# Side-chain substitutions at the interface of a minibinder and a phage protein

Target, a phage protein: MTLPENYRRVLNLIKVGADNPITGAEISLILKLEERSVQSIISSLITRYNVPIIGIRHGFNRGYFIPANKEELLGGAKAFYNQVQKEQERLSVLLNADLTSYKELLKGG

Starting binder, 70 residues: GITKEERKRMLEDLLESFEEFSREVFKFFESLIRRVKGDPEAAKELADMLSDLREEAEEIKELIRELIRQ

A model of the two together, with the target as the first chain:
């Protein structure tokens, strides 16, 4: 595999198996790379180099692993899907509330 | 206080940020679907998840656009 140096360093830290996630913050600390750079490298590894990296919530950070089999791939994807749905629902609730409270401010009170 | 112009700019920034986030999510699922093209059942399950996320994202974008028009 012929990867740019930093891509290879990131990929070497991402382990096989859903029980072995590593967060972007951990990769950033270990490699002394900014978190946005780590995110960009992982995105490229997935979309450009076809590495099957699953990102799933691990506390407040996204943890990354390579699925050991298709069951882990689908399970990880489902977990991420559920997290995104929850975030979208929260945003929808806030946007709907903002519409009503905004109008009260315009009425002086 | 916040002006009408400042409020509109904040909402436009939110829409842009949400579109960028959505695009990253969609790319991720599209990549996984390509990974399992030889397994039609797995590909369908992932495509259904992606379809649901796209529909919900469109609803949220329309809510933001409505706020911008106010």
């Amino acid at each position: 595999m012929t990867l740019p140096e930093n891509y290879r360093r990131v990929l070497n830290l991402i382990k096989v198996g859903a029980d072995n996630p590593i967060t972007g913050a951990e990769i950033s600390l270990i490699l002394k790379l900014e978190e946005r750079s780590v995110q960009s490298i992982i995105s490229s590894l997935i979309t450009r180099y076809n590495v099957p990296i699953i990102g799933i919530r691990h506390g407040f950070n996204r943890g990354y692993f390579i699925p050991a089999n298709k069951e882990e791939l689908l399970g990880g994807a489902k977990a991420f899907y559920n997290q995104v749905q929850k975030e979208q629902e929260r945003l929808s609730v806030l946007l709907n509330a903002d519409l009503t409270s905004y109008k009260e401010l315009l009425k002086g009170g | 206080g916040i002006t009408k112009e400042e409020r509109k700019r904040m909402l436009e920034d939110l829409l842009e940020s949400f579109e960028e986030f959505s695009r990253e999510v969609f790319k991720f699922f599209e990549s996984l679907i390509r990974r399992v093209k030889g397994d039609p059942e797995a590909a369908k399950e992932l495509a259904d998840m992606l379809s649901d996320l796209r529909e919900e994202a469109e609803e949220i974008k329309e809510l933001i656009r409505e706020l911008i028009r106010q």

The binder consisted of two helices joined by a short loop. Helix 1 lay against target I46, T47, P52, I54 and F80, while helix 2 followed a helical stretch of the target from L74 through Y81 and Q88 to L95. The turn between them sat beside target K70 and L73. All structures were modeled, so every effect on binding described here should be read as a prediction, not a measurement.

Each variant was made from the best design so far and compared with it. Substitutions always refer to the binder.

## The faces of the two helices

The first variant, D52->T with E56->K, was about level with the starting design by the score. T52 still lay against target Y81 but lacked the hydrogen bond that aspartate had made to it. K56 kept the contact with target Q88, and its positive charge allowed a salt bridge to target E89. Hydrogen bonds also appeared from binder E24 to target H58 and from the binder L53 backbone to target Q88. The polar gains and loss may have offset each other, and neither substitution was kept.

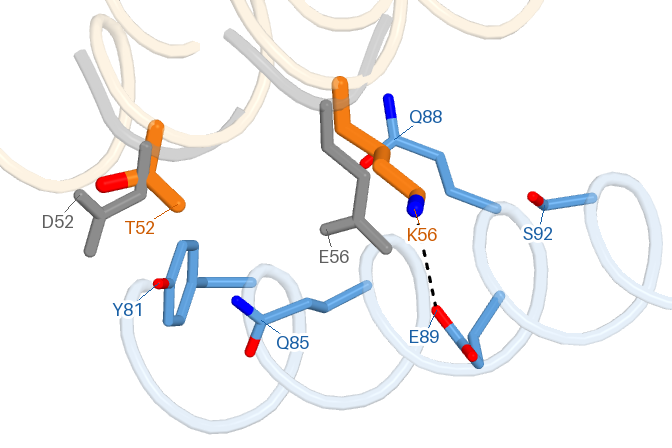
D52->T and E56->K beside target Y81, Q88 and E89, with old side chains in gray, new ones in orange and target residues in blue. These views use one predicted model apiece and draw its polar contacts as dashes; the text counts only contacts that most of the models share.

Combining A42->S with M49->V gave a variant far inferior by the score. In helix 2, A42 had rested on target L74, and M49 had reached target K78 and Y81. The variant could not be placed reliably on the target. Serine adds polarity beside a leucine, while valine is shorter than methionine and less suited to a helix, so either could have been responsible.

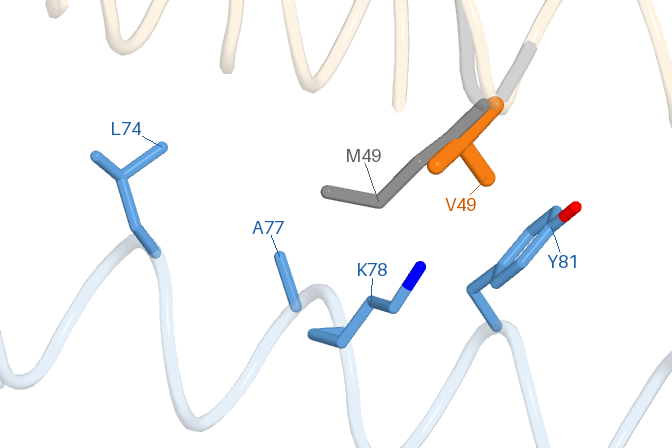
M49->V near target L74, A77, K78 and Y81, with the variant overlaid on the earlier design's pose.

S31->V, made alone, was superior to the starting design by the score. The serine, in helix 1, had only grazed target I46, whereas valine packed against both I46 and N50 of the target. Binder L32 also gained contact with target P52 and A77, and binder L46 with target L73. A nonpolar side chain probably filled the edge of this hydrophobic patch more fully and helped seat its neighbors. This variant became the best design so far.

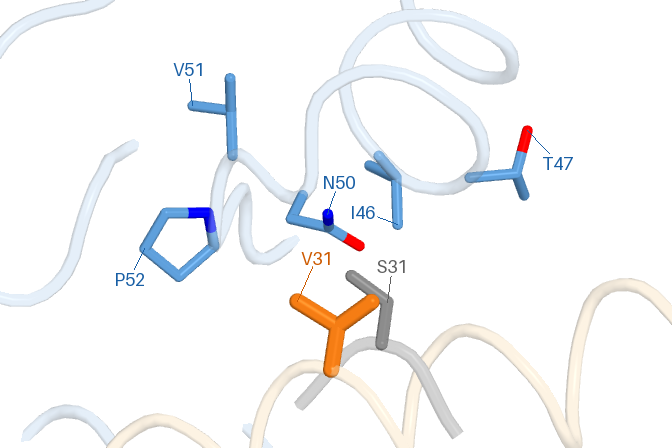
S31->V with target I46, T47, N50 and P52.

## Around the turn between the helices

The pair V36->N and M49->S was far inferior by the score to the V31 design. V36, at the end of helix 1, had covered target L73, and M49 had spanned target A77, K78 and Y81. No dependable model of the complex emerged. Both substitutions put small polar groups where nonpolar side chains had met the target, a plausible cause that could not be divided between them.

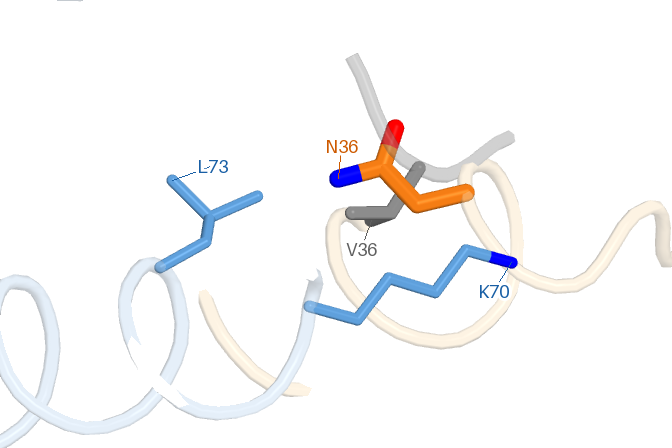
V36->N beside target K70 and L73.

A variant carrying V36->Q and E45->T was also far inferior by the score. Glutamine still reached target L73, and T45 in helix 2 made no consistent contact where glutamate had brushed target L74. Binder L32 and M49 lost target A77, and binder L46 lost target L73. A polar amide may have been a poor partner for the leucine and loosened the surrounding packing, although threonine could also have destabilized helix 2.

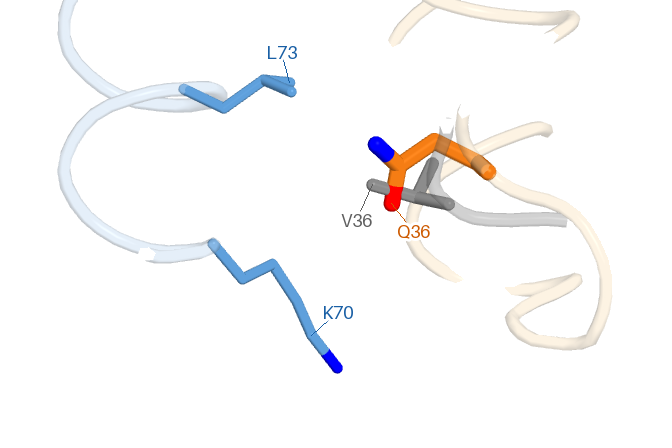
V36->Q next to target K70 and L73.

With R35->F and A42->F, the design was inferior by the score. F35, near the end of helix 1, lay on target P52 as arginine had. F42 extended beyond target L74 to K70 and E71. Binder V36 gained target K70, and binder E45 touched target L74 and formed a salt bridge with target K78. These added contacts did not explain the result, though a large ring in place of alanine may have crowded the turn.

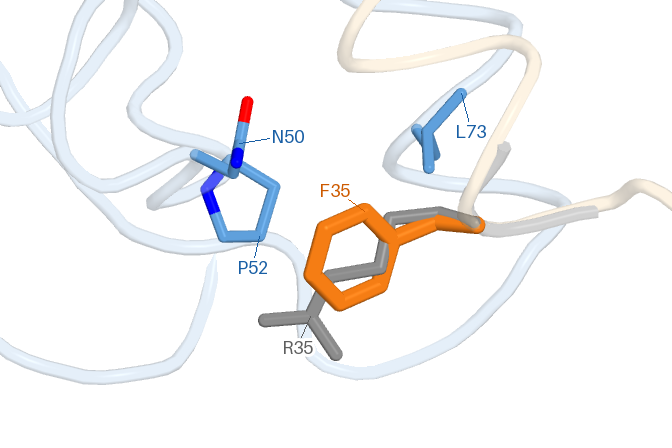
R35->F with target N50, P52 and L73.

R35->Y together with D39->N left the score essentially unchanged. Tyrosine preserved the contact with target P52 and added a hydrogen bond to the backbone of target N50. In the loop, neutral N39 gave up the salt bridge to target K70 and scarcely reached that lysine. One polar interaction may have compensated for the other, or both may have mattered little. The V31 design remained the best so far.

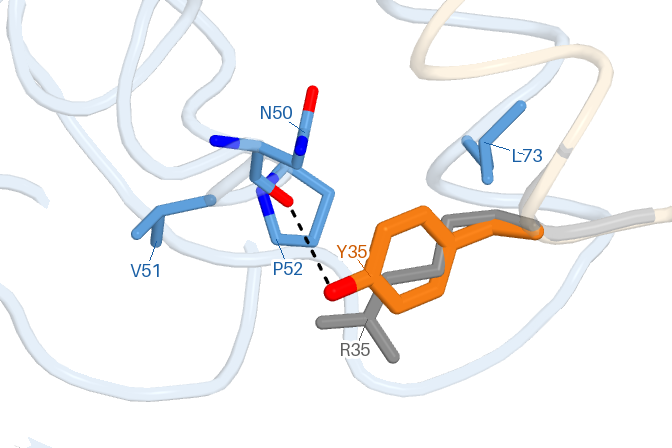
R35->Y alongside target N50, V51, P52 and L73.

Pairing R35->I with M49->V proved far inferior by the score. R35 had lain on target P52, and M49 on target A77, K78 and Y81, but the variant had no well-defined placement. Replacing M49 with a shorter residue had now given this result alongside three different partner substitutions. That suggested a need for the long, flexible methionine, although position 49 had not been changed alone.

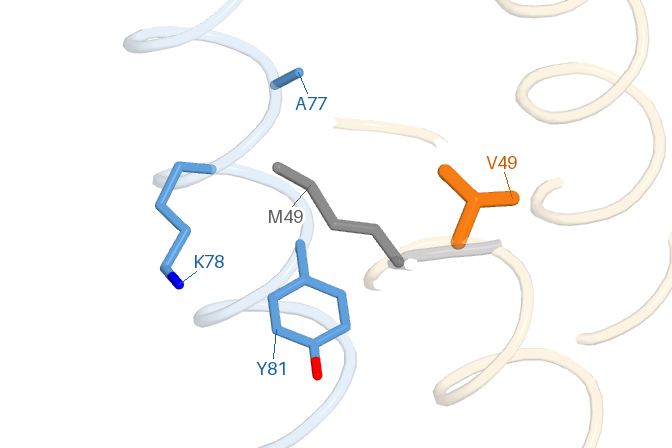
M49->V beside target A77, K78 and Y81, with the variant superimposed on the earlier design's pose.

The variant with R35->A and L63->F was far inferior by the score. The substitutions lay at opposite ends of the interface, where R35 had met target P52 and L63, late in helix 2, had met target L95 and N96. The modeled arrangement was too uncertain to assign new contacts. Alanine may have left the proline uncovered, or the rigid phenylalanine may have fitted poorly in the space leucine had occupied.

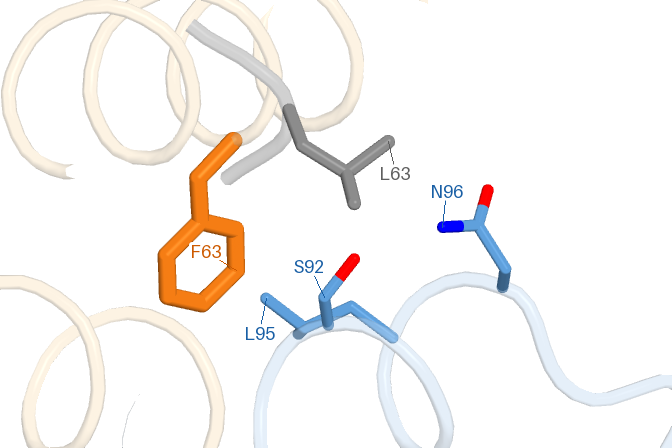
L63->F near target S92, L95 and N96, with the variant laid over the earlier design's pose.

L32->F combined with R35->F was likewise far inferior by the score. L32 in helix 1 had sat among target P52, I54, L73 and A77, and the variant found no reliable position on the target. Since aromatic residues at position 35 had earlier stayed in contact with target P52, crowding at the more enclosed position 32 seemed the likelier cause. Interference between the two new rings, a helical turn apart, was also possible.

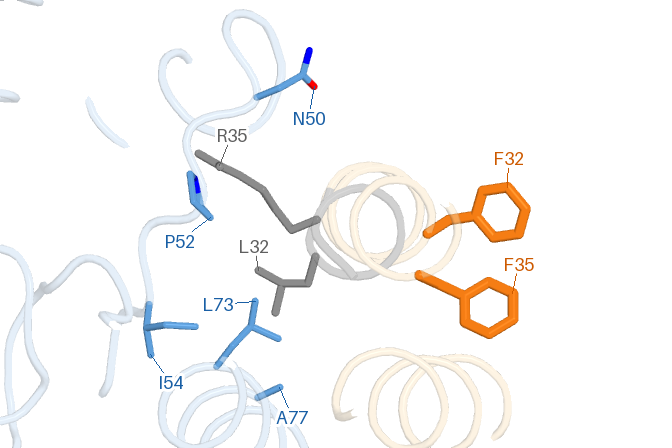
L32->F and R35->F among target P52, I54, L73 and A77, with the variant overlaid on the earlier design's pose.

## Along the helices, away from the turn

On its own, L63->R was about equal by the score to the best design so far. Arginine kept the packing against target L95 and formed hydrogen bonds to that residue's backbone and to target N96. Binder E56 gained target Q88, while binder M49 lost target A77. The aliphatic part of arginine apparently stood in for leucine, and the new hydrogen bonds may have done little more than replace those with water. The substitution was not adopted from this variant.

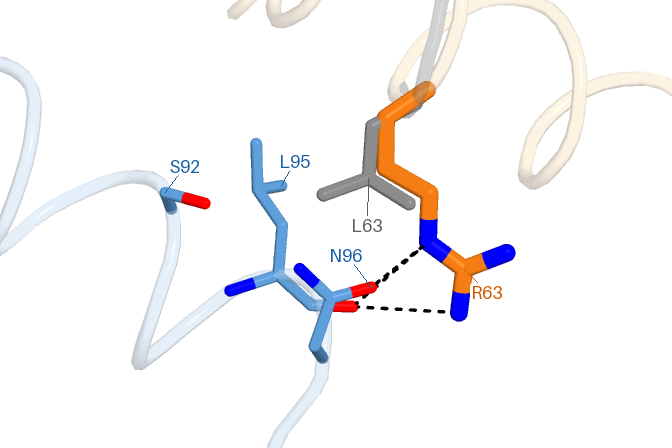
L63->R with target S92, L95 and N96.

E56->D with I64->M made no appreciable difference to the score. Shortening the acid in helix 2 removed its hydrogen bond to target Q85 and left only glancing contact with target Q85 and Q88. M64 reached target L91 as well as L95, which isoleucine had already touched. Binder R35 gained target L73, and binder L63 lost target N96. Added packing may have balanced the lost hydrogen bond, and neither substitution was retained.

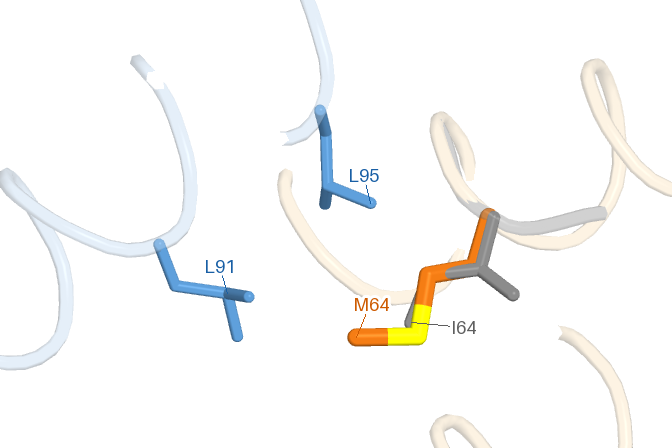
I64->M against target L91 and L95.

Introducing V25->A and K27->A in helix 1 made the design inferior by the score. V25 had touched target F80 and V84, but alanine reached only F80. A27 remained against target T47, as lysine had been. Binder L53 and E56 gained packing on target Q85 and Q88, respectively, while binder L46 lost target L73 and binder M49 lost target A77. Thinner hydrophobic packing at the center of the interface was a reasonable explanation, but the two truncations were not separated.

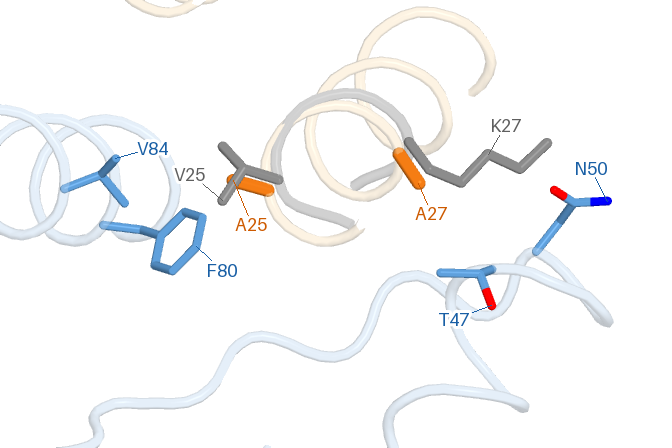
V25->A and K27->A with target T47, N50, F80 and V84.

Introducing E24->Y and E56->Q made the design superior by the score. E24 in helix 1 had hardly reached target S43, whereas tyrosine spread across target S43, I46, T47 and F80. E56 had hydrogen-bonded to target Q85; glutamine bonded to that residue's backbone and to target Q88, against which it also packed. Binder F18 gained target Q88, binder V31 gained target P52, and binder K27 formed a hydrogen bond to target N50, although binder M49 lost target A77.

The ring probably covered nonpolar surface that suited a carboxylate poorly, while the amide could donate hydrogen bonds as well as accept them. Either or both could have accounted for the gain. Y24 and Q56 joined V31 in the best design so far.

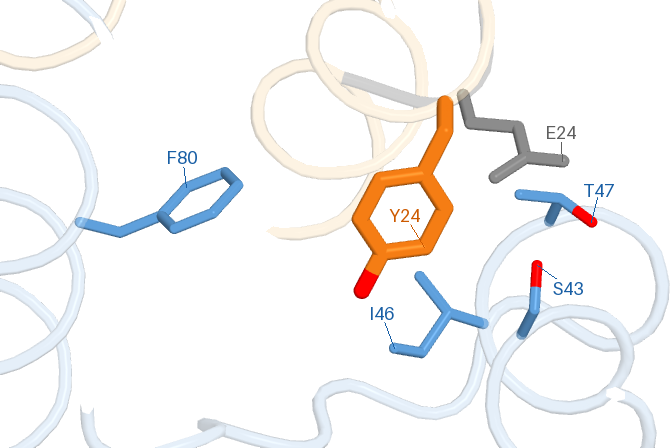
E24->Y beside target S43, I46, T47 and F80.

The single substitution Q70->H was comparable by the score to this new design. Glutamine at the binder's C-terminus had rested on target Y102, and histidine kept that contact while adding a hydrogen bond. Chain ends are often mobile and exposed to water, which may have limited the value of the bond. Binder Q70 stayed in place.

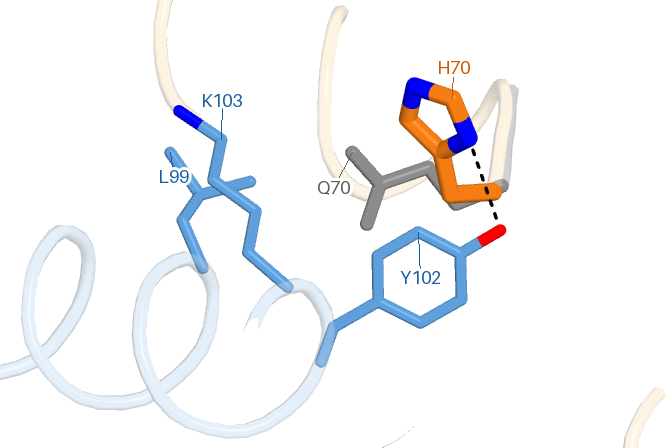
Q70->H near target L99, Y102 and K103.

## The patch around target P52 and I54

F28->L together with L63->R was superior by the score to the best design so far. In helix 1, L28 kept the contacts that phenylalanine had made with target I46 and F80 but touched target P52 instead of I54. R63 again lay on target L95 and hydrogen-bonded to its backbone and to target N96. Binder K27 gained target I46, while binder Y24, L32 and A42 lost target T47, A77 and K70, respectively.

The earlier neutral result for L63->R suggested a role for the smaller leucine, perhaps in fitting more easily beside Y24. However, that result predated Y24 and Q56, and F28->L was not tested alone. Both substitutions were carried forward.

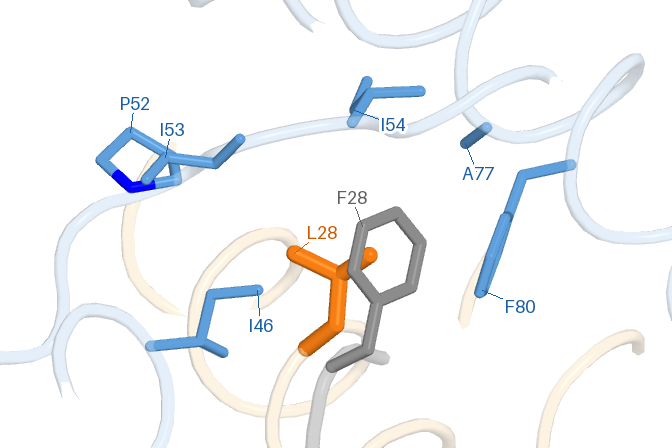
F28->L among target I46, P52, I54 and F80.

The combination of L32->K and I64->V was far inferior by the score. K32 kept target I54 and L73 but exchanged target P52 for A77, and V64 preserved the contact with target L95. Along helix 1, binder Y24 lost target F80, binder K27 lost target I46, and binder L28 lost target P52. A charge inside the hydrophobic patch probably displaced this helix, although a contribution from V64 could not be excluded.

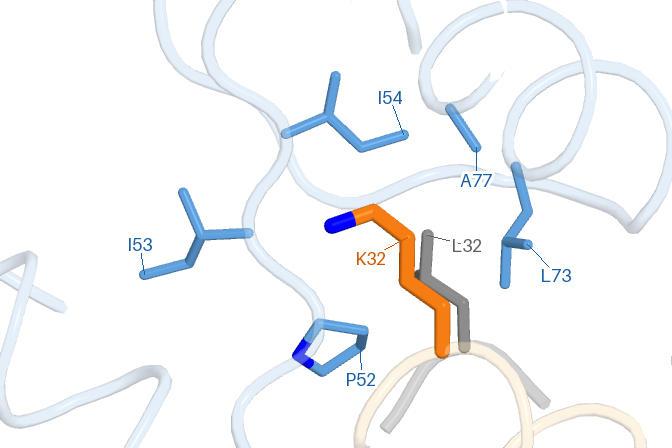
L32->K with target P52, I54, L73 and A77.

L32->F paired with A42->F came out far inferior by the score. F32 retained target P52, I54 and L73 and added A77, while F42 reached target K70 and E71 in addition to L74. Binder E45 also met target L74. Yet binder Y24, K27 and L28 lost the same contacts as in the K32 variant. Extra bulk near the turn may have levered the middle of helix 1 away from the target. Each phenylalanine had appeared in an inferior pair before, so neither could be singled out.

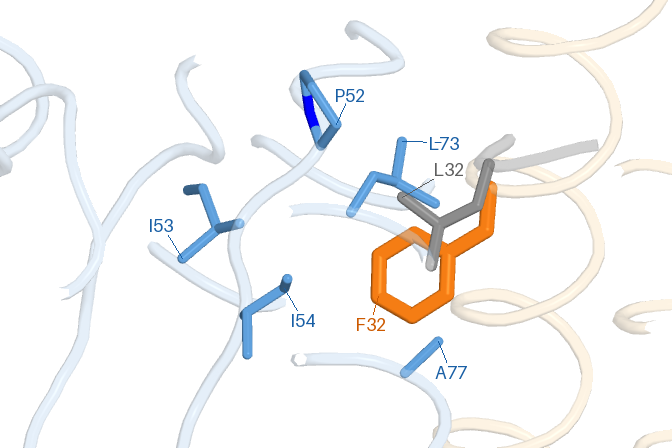
L32->F among target P52, I54, L73 and A77.

## The whole interface

The best design overall carried E24->Y, F28->L, S31->V, E56->Q and L63->R. It was far superior to the starting design by the score, and its interface was predicted with confidence.

Final binder: GITKEERKRMLEDLLESFEEFSRYVFKLFEVLIRRVKGDPEAAKELADMLSDLREQAEEIKERIRELIRQ

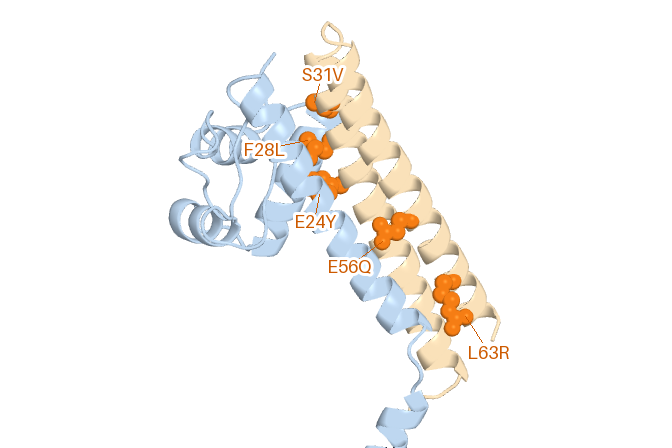
The final complex, with the target in pale blue, the binder in pale orange and side chains that differ from the start as orange spheres.

The predictions favored a continuous, closely fitted nonpolar face on helix 1. It comprised valine at binder position 31 beside target N50 and P52, tyrosine at 24 over target I46 and F80, valine at 25 against target F80 and V84, and leucines at 28 and 32 around target P52. Of the adopted substitutions, only S31->V showed a benefit in isolation.

Near the turn, they favored valine at binder position 36 on target L73, alanine at 42 on target L74 and methionine at 49 across target K78 and Y81. Binder position 35 accommodated arginine or tyrosine over target P52. Farther along helix 2, the favored design placed glutamine at 56 by target Q85 and Q88, and arginine at 63 by target L95 and N96, although leucine at 63 had done about as well in a direct comparison.

On the evidence of paired substitutions, the predictions argued against charge or aromatic bulk at binder position 32, polar residues at 36, serine or phenylalanine at 42, shorter side chains at 49, and trimming both 25 and 27 to alanine. Extra hydrogen bonds near the binder's C-terminus did little by themselves for predicted binding, and added contacts near the turn did not make up for side chains that appeared too large for the site.